Antibody Fv variants against thiamine biosynthesis protein ThiS

The surface of thiamine biosynthesis protein ThiS covered by this antibody Fv consisted of a short helix, the loop leading out of it, and neighboring strands and loops. All structures and outcomes described here were computed predictions rather than measurements.

Target sequence: MSTIEINFNSQPTSVPAGTTLLEIIAGHIGKELTEAGQAVDGSKLGLAAAVNGAVVPRSGWAARELGEGHSVELVTAAQGG

Starting Fv: VH: QVQLQESGPGLVKPSETLSLTCTVSGFSISGKYMHWVRQAPGKGLEWLGVIYYRGITNYNTPFTSRLTISVDTSKNQFSLKLSSVTAADTAVYYCARLEGGDKDHWGQGTLVTVSS VL: EIVLTQSPDFQSVTPKEKVTITCRASQSINENLHWYQQKPDQSPKLLIKHASELLSGIPSRFSGSGSGTDFTLTINSLEAEDAATYYCQQDIFPPWTFGQGTKLEIK

Here is the predicted structure of the unmutated complex.
């Protein structure tokens, strides 16, 4: 299985070739996400993601394939109680 | 019908590698997030990490240099290796699926003792 | 890392009493707080998910409430089989963390 190296939140990270932004985010938070980027368990997550400095809307996460050397930033903000 | 079963050596010598396998039946681990959790005797639960079936992992911070979680979808198994163990790694190790509908699926746990 | 602090650590209780266990998060976790029961030599058992959703098959004497940082597990009219250790757990931000546990004994 071929891999690529990305920088996820400034950490070198090896992932399978063809990995999407959706998959990286879901793997990071340990939760299954729908193709629309919503948690399957119903959690409301305040998430924003950027690839190479450009924000990717949640609806675009499933379609965004990552490439060698890409910089991925995920910012989370818990909503108030 | 769902069963997760931990297996591996119950005794590991200090400085060696602890190795466990979780065998899953009753559902396919393809498309699933699978977890390892441990519990030292008399202590609380400690999340170790998660793996997605395509090999994407996230490890709890203290373990990032020593822990490897891997998956074999053809056998419906996932595994844990923890290198350079000490007595502090003595614990019951659980494999689990923690997003399984109305309730979790946990293995029964296996005690691993790190002793000379 | 989100720290979950439970109170009390230990409580010895008489059957039929109401028991309240609290869990406080070091930052807001919305409603991503789950309660587990663990009896000796058993795997943890999920009782309540998302702060207040009682799982099927769990007795109605168990309930949960709270959001944000302050959460409560309540056992109305404690039964002898409720003697166990209870853990809260959050899954909104990795690493996933558990509270230190609350051990209930029946006196």
């Amino acid at each position: 299985m071929s891999t690529i190296e990305i920088n996820f939140n400034s950490q070198p990270t090896s992932v399978p070739a063809g990995t999407t932004l959706l998959e990286i985010i879901a793997g990071h938070i340990g939760k299954e996400l729908t193709e629309a980027g919503q948690a399957v368990d119903g959690s409301k997550l305040g998430l924003a993601a950027a690839v190479n400095g450009a924000v990717v809307p949640r609806s675009g996460w499933a379609a965004r394939e990552l490439g060698e050397g890409h910089s991925v930033e995920l910012v989370t903000a818990a909503q108030g109680g | 019908q769902v069963q997760l079963q931990e297996s591996g050596p119950g005794l590991v010598k200090p400085s060696e590698t602890l190795s466990l396998t979780c065998t899953v039946s009753g559902f396919s681990i393809s498309g699933k997030y699978m977890h390892w959790v441990r519990q030292a005797p008399g202590k609380g639960l400690e999340w170790l990490g998660v793996i997605y079936y395509r090999g994407i992992t996230n490890y709890n911070t203290p373990f990032t240099s020593r822990l490897t979680i891997s998956v074999d979808t053809s056998k419906n198994q996932f595994s844990l290796k923890l290198s350079s163990v000490t007595a502090a790694d003595t614990a019951v190790y659980y494999c689990a699926r923690l997003e399984g509908g109305d309730k979790d699926h946990w293995g029964q746990g296996t005690l691993v003792t790190v002793s000379s | 890392e989100i720290v979950l602090t439970q109170s009390p650590d230990f409580q010895s209780v008489t059957p039929k009493e109401k028991v309240t266990i609290t869990c406080r998060a070091s930052q807001s976790i919305n409603e991503n707080l789950h309660w587990y029961q663990q009896k000796p030599d058993q795997s943890p058992k999920l009782l309540i998910k998302h702060a207040s959703e009682l799982l099927s098959g769990i007795p109605s004497r168990f309930s949960g409430s709270g959001s944000g940082t302050d959460f409560t597990l309540t056992i109305n009219s404690l039964e002898a089989e409720d003697a166990a250790t209870y853990y809260c757990q959050q899954d909104i931000f990795p690493p996933w963390t558990f509270g230190q546990g609350t051990k209930l004994e029946i006196k």

Binder residues carry the prefix VH or VL, and residues without one belong to ThiS. Numbering is sequential along each chain and follows no antibody scheme.

The predicted effect of VL N30D on binding was detrimental. The CDR-L1 asparagine had hydrogen-bonded to the backbone of K44, and the variant could not be placed reliably on the target. Aspartate lacks the amide's hydrogen-bond donor, which may explain the loss. The asparagine stayed.

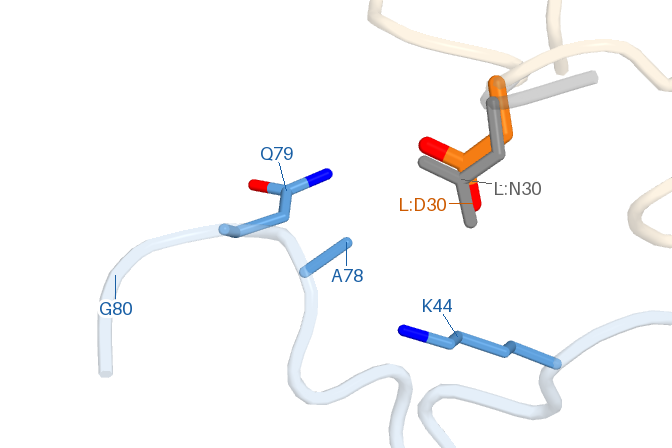
VL N30D near target K44, A78, Q79 and G80, with the old side chain in gray, the new one in orange and target residues in blue. The close-ups each come from a single predicted structure, whose polar contacts are dashed; the text follows the consensus of the predictions, so the two can differ.

Predicted affinity improved with VH Y52N. The CDR-H2 tyrosine had rested against E23, whereas asparagine only grazed E23 and G27. Nearby, VH R54 gained a hydrogen bond to the backbone of A17, so removing the ring may have let the loop settle better. The mutation entered the parent sequence, the best design so far and the basis for the next comparison.

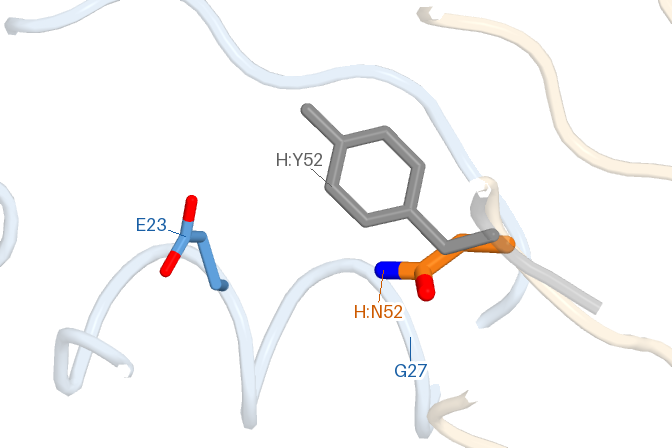
VH Y52N beside target E23 and G27.

Together, VH H35T and VL F93A were modelled as highly unfavorable for binding. The histidine had lightly touched G30 and the phenylalanine T76, and the variant gave no dependable complex. Such light contacts did not explain so large a loss, and neither mutation could be blamed individually. Both were dropped.

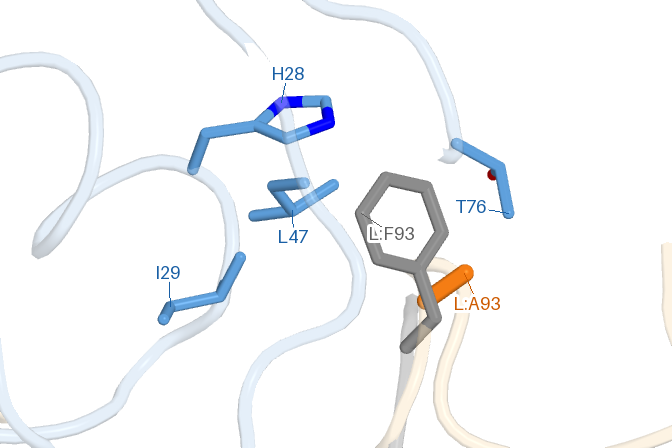
VL F93A with target H28, I29, L47 and T76.

VH E99G made no appreciable difference to predicted complex formation. The CDR-H3 glutamate had sat near E32, another negative charge. Glycine removed that pairing and brushed D41, while VH Y33 gained a backbone hydrogen bond to E32. These apparently helpful changes brought no net benefit, and the parent sequence was retained.

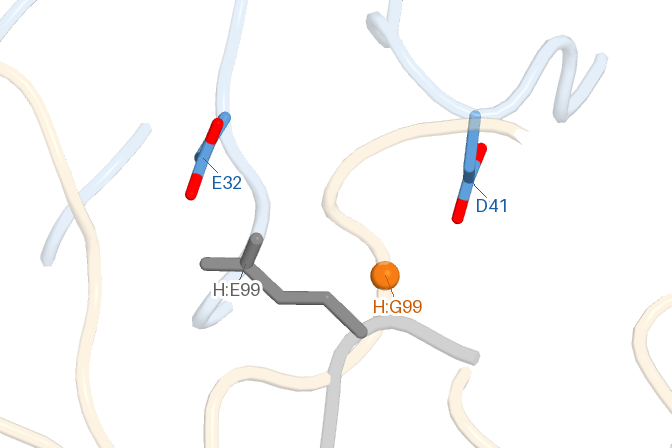
VH E99G near target E32 and D41.

In terms of binding, VH I56Y with VL P94N was predicted to make the Fv far inferior to the parent sequence. The isoleucine had lain against E23, I24 and G27 on the helix, and the CDR-L3 proline against H28. No reliable binding arrangement emerged. Crowding by tyrosine or loss of proline's rigidity could have been responsible, and the pair was discarded.

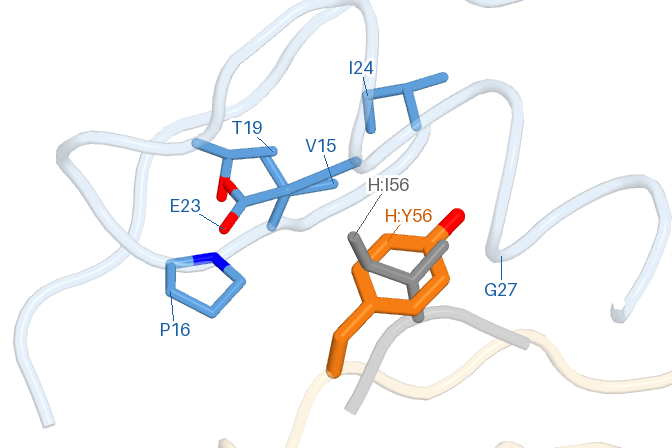
VH I56Y among target V15, P16, T19, E23, I24 and G27.

The computed effect of VH K32A on binding was favorable. Neither side chain at this CDR-H1 position held a steady target contact. Elsewhere, VH Y33 lost its packing against G27 and VH R54 its hydrogen bond to A17, so the contacts did not account for the gain. Alanine was carried forward.

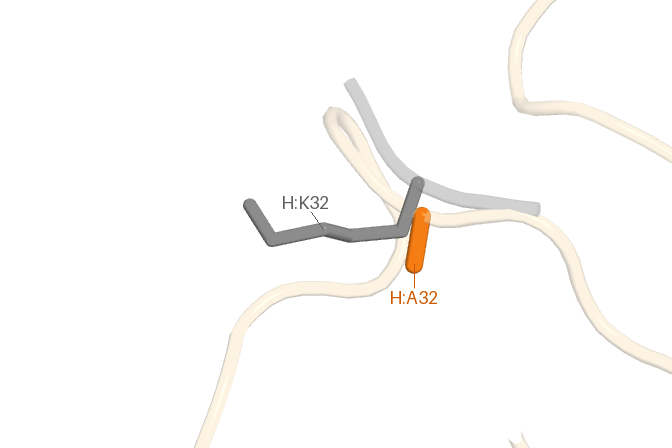
VH K32A, with no target residue close enough to be drawn.

Predicted affinity was compromised by VL N32D. The CDR-L1 asparagine had hydrogen-bonded to S43, and aspartate kept that bond while adding packing against the same residue. A new negative charge near the loop bearing D41 may have carried a cost, although the contacts showed none. The mutation was set aside.

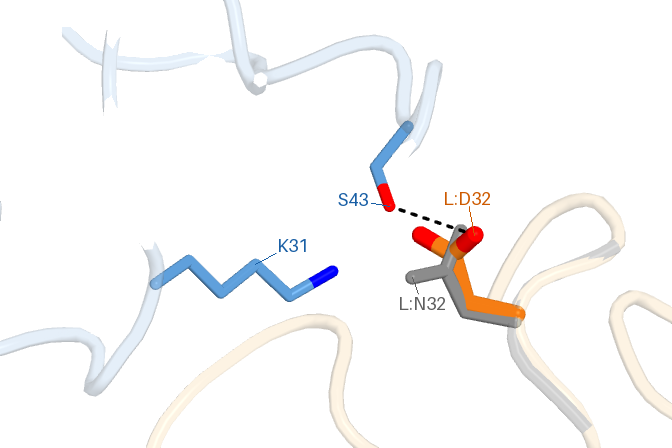
VL N32D beside target K31 and S43.

VL P94Y was modelled as strongly unfavorable for binding. Proline had fitted against H28 and I29 at the end of the helix, and with tyrosine the Fv had no convincing placement. This position probably depended on proline's compact shape or its constraint on the backbone, consistent with the earlier variant containing asparagine there. Proline was kept.

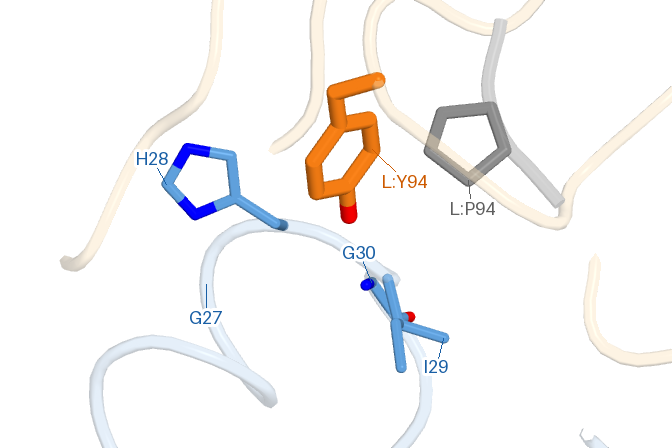
VL P94Y with target G27, H28, I29 and G30.

For VH Y33A with VH E99G, the predicted consequence for complex formation was a gain. Tyrosine had covered A26, G30, K31 and E32, whereas alanine packed only against K31. Glycine replaced the like-charge pairing at E32 with a hydrogen bond between the two backbones. VH H35 gained packing against G30 and a hydrogen bond to its backbone, and VH N52 bonded to the backbone of E23. Lost were the packing of VH I56 on E23 and of VL P94 on H28, and the bond from VL N32 to S43. Smaller side chains may have allowed a closer approach to the target's main chain. Since VH E99G alone had been neutral in an earlier parent, the gain could have come from alanine or from the combination. Both joined the parent sequence.

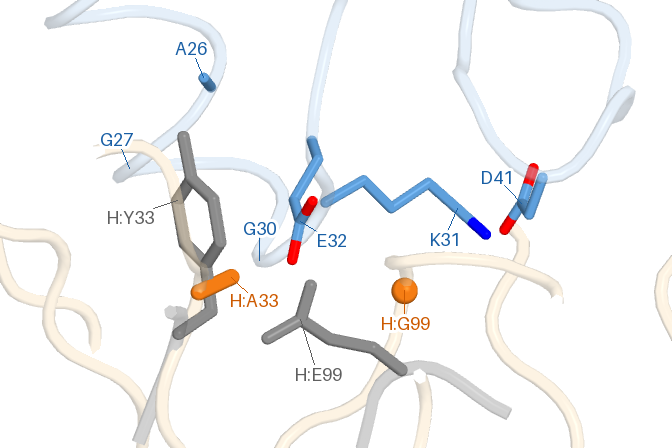
VH Y33A and VH E99G with target A26, G27, G30, K31, E32 and D41.

VH Y53H with VL N32D was expected to make the Fv a better binder than the parent sequence. Histidine preserved the tyrosine's hydrogen bond and packing with E23. The VL asparagine had by now only skimmed K31 and S43, and aspartate skimmed S43 alone. VH R54 gained packing against T19, and VL D91 a backbone hydrogen bond to K31. VL N32D had been harmful by itself, but its surroundings had since changed, so the credit could not be assigned. Both mutations were kept.

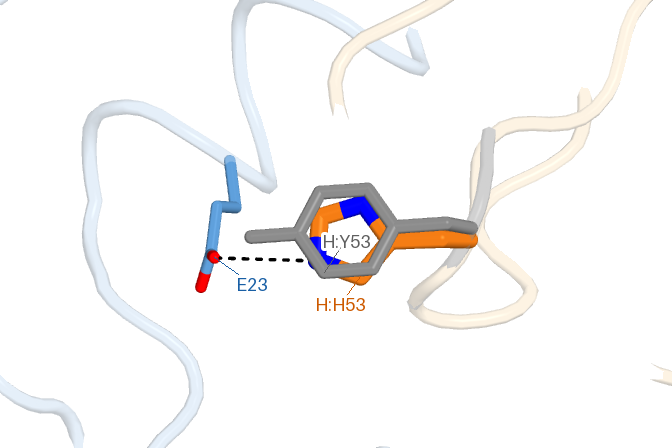
VH Y53H beside target E23.

The predicted effect of VH R54F on binding was severely detrimental. Arginine had formed a salt bridge with E23, hydrogen-bonded to the backbone of G18 and lain along P16, T19 and E23. Phenylalanine retained only the packing against E23. VH H53 also lost its hold on E23, and VH A33 its packing against G30. New hydrogen bonds from VH A33 to E32 and VL W96 to I29 apparently could not replace this polar network, and arginine stayed.

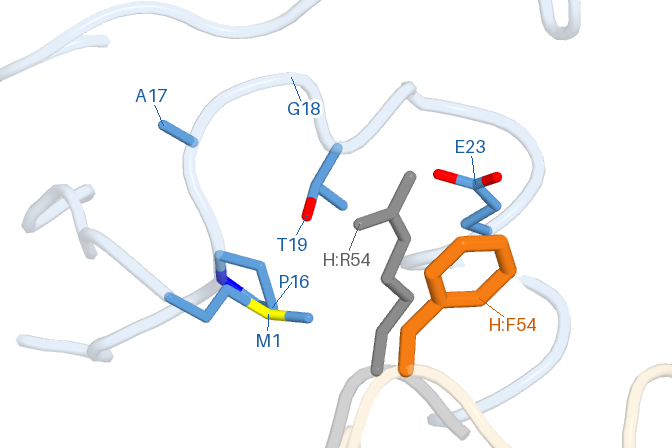
VH R54F among target M1, P16, A17, G18, T19 and E23.

Computed affinity declined with VH A32R. Alanine had scarcely reached E32, while arginine packed against it and VL H50 gained contact with D41. The added contacts did not explain the decline, but the result echoed alanine's earlier advantage over lysine. The parent sequence was unchanged.

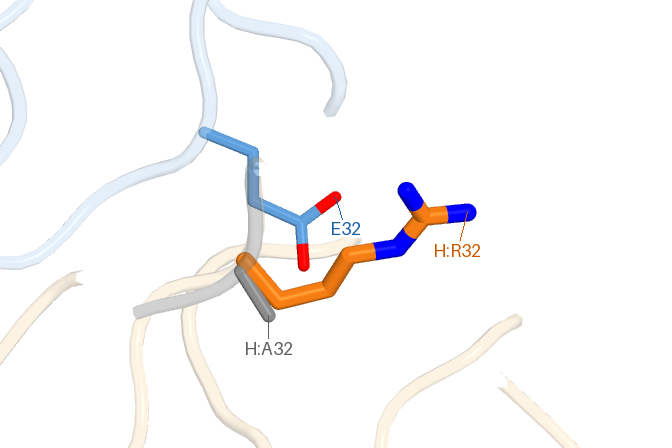
VH A32R beside target E32.

VH H35F with VH V50L was predicted to be very unfavorable for binding. Both original residues had packed against G30, with histidine also hydrogen-bonding to its backbone. Leucine maintained the packing, but phenylalanine made no lasting target contact. VH A33 lost packing with K31, VH H53 lost packing with E23 and VH R54 lost its bond to G18, although VL H50 gained contact with D41. Extra bulk or the missing histidine bond may have unsettled the fit around G30. Neither mutation was kept.

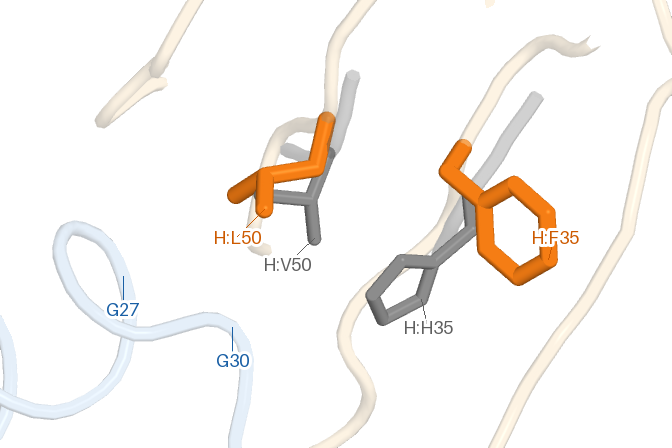
VH V50L and VH H35F near target G27 and G30.

VL F93Y left predicted complex formation essentially unchanged. Phenylalanine had nestled against H28, I29, L47 and T76, whereas tyrosine packed against T76 alone. Either aromatic ring seemed acceptable, though the contacts did not show why the reduced packing was tolerated. The parent sequence kept phenylalanine.

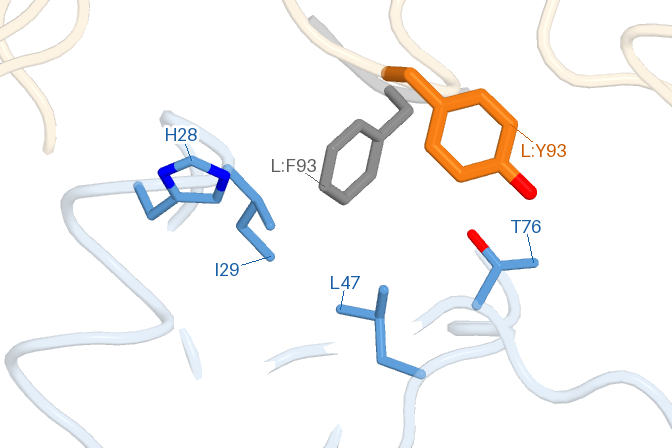
VL F93Y with target H28, I29, L47 and T76.

In modelled binding, VH A33V with VL S28G was on par with the parent sequence. Valine kept alanine's contacts with G30 and K31, adding packing and a backbone hydrogen bond at E32. In CDR-L1, a glancing contact with Q79 gave way to one with G81. VL H50 gained packing against D41, and VL W96 a hydrogen bond to the backbone of I29. The extra contacts gave no clear advantage, and the pair was not adopted.

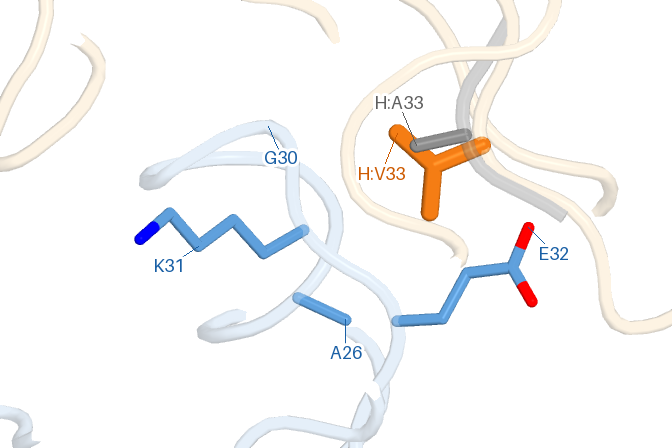
VH A33V near target A26, G30, K31 and E32.

The computed effect of VH A32H on binding was detrimental. Histidine hydrogen-bonded to and packed against E32, which alanine had only grazed, and VL H50 gained contact with D41. However, VH G99 lost its main-chain bond to E32, possibly a poor exchange. With lysine and arginine also behind alanine, a small side chain appeared to suit this position, and alanine remained.

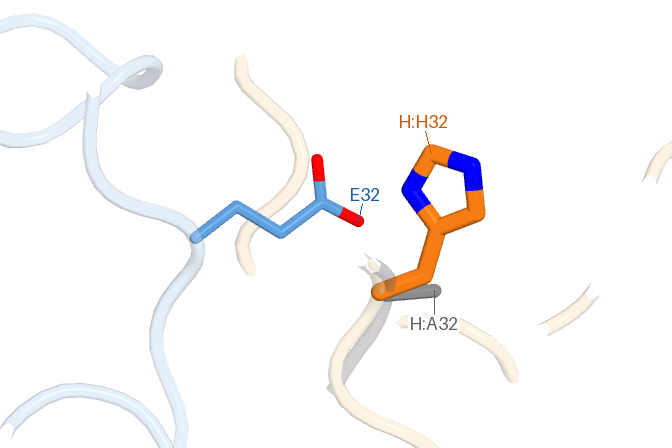
VH A32H beside target E32.

The best design overall carried VH K32A, VH Y33A, VH Y52N, VH Y53H, VH E99G and VL N32D. Its predicted binding was far better than that of the starting Fv, and its interface was modelled with confidence.

Final Fv: VH: QVQLQESGPGLVKPSETLSLTCTVSGFSISGAAMHWVRQAPGKGLEWLGVINHRGITNYNTPFTSRLTISVDTSKNQFSLKLSSVTAADTAVYYCARLGGGDKDHWGQGTLVTVSS VL: EIVLTQSPDFQSVTPKEKVTITCRASQSINEDLHWYQQKPDQSPKLLIKHASELLSGIPSRFSGSGSGTDFTLTINSLEAEDAATYYCQQDIFPPWTFGQGTKLEIK

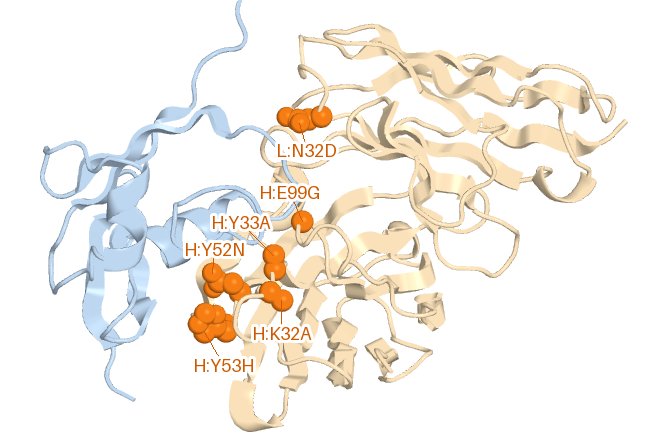
The whole final complex, with ThiS in pale blue, the Fv in pale orange and side chains that differ from the start as orange spheres.

On the ThiS helix, the predictions favored a polar grip around E23: arginine at VH 54 for the salt bridge, a hydrogen-bonding ring at VH 53, and asparagine over tyrosine at VH 52. VH I56 supplied hydrophobic packing alongside, and VH N58 bonded to the backbone of H28. At the end of the helix, they favored proline at VL 94 and accepted either phenylalanine or tyrosine at VL 93.

Along the loop from G30 to E32, the predictions favored small residues and main-chain hydrogen bonds, with alanine at VH 32, alanine or valine at VH 33 combined with glycine at VH 99, and VH H35 and VH V50 against G30. VL D91 and VH R97 formed salt bridges with K31 and E32, respectively, though neither was varied. The predictions argued against large side chains at VH 32, phenylalanine at VH 54, tyrosine at VL 94, aspartate at VL 30, and enlarging VH 35 and VH 50 together.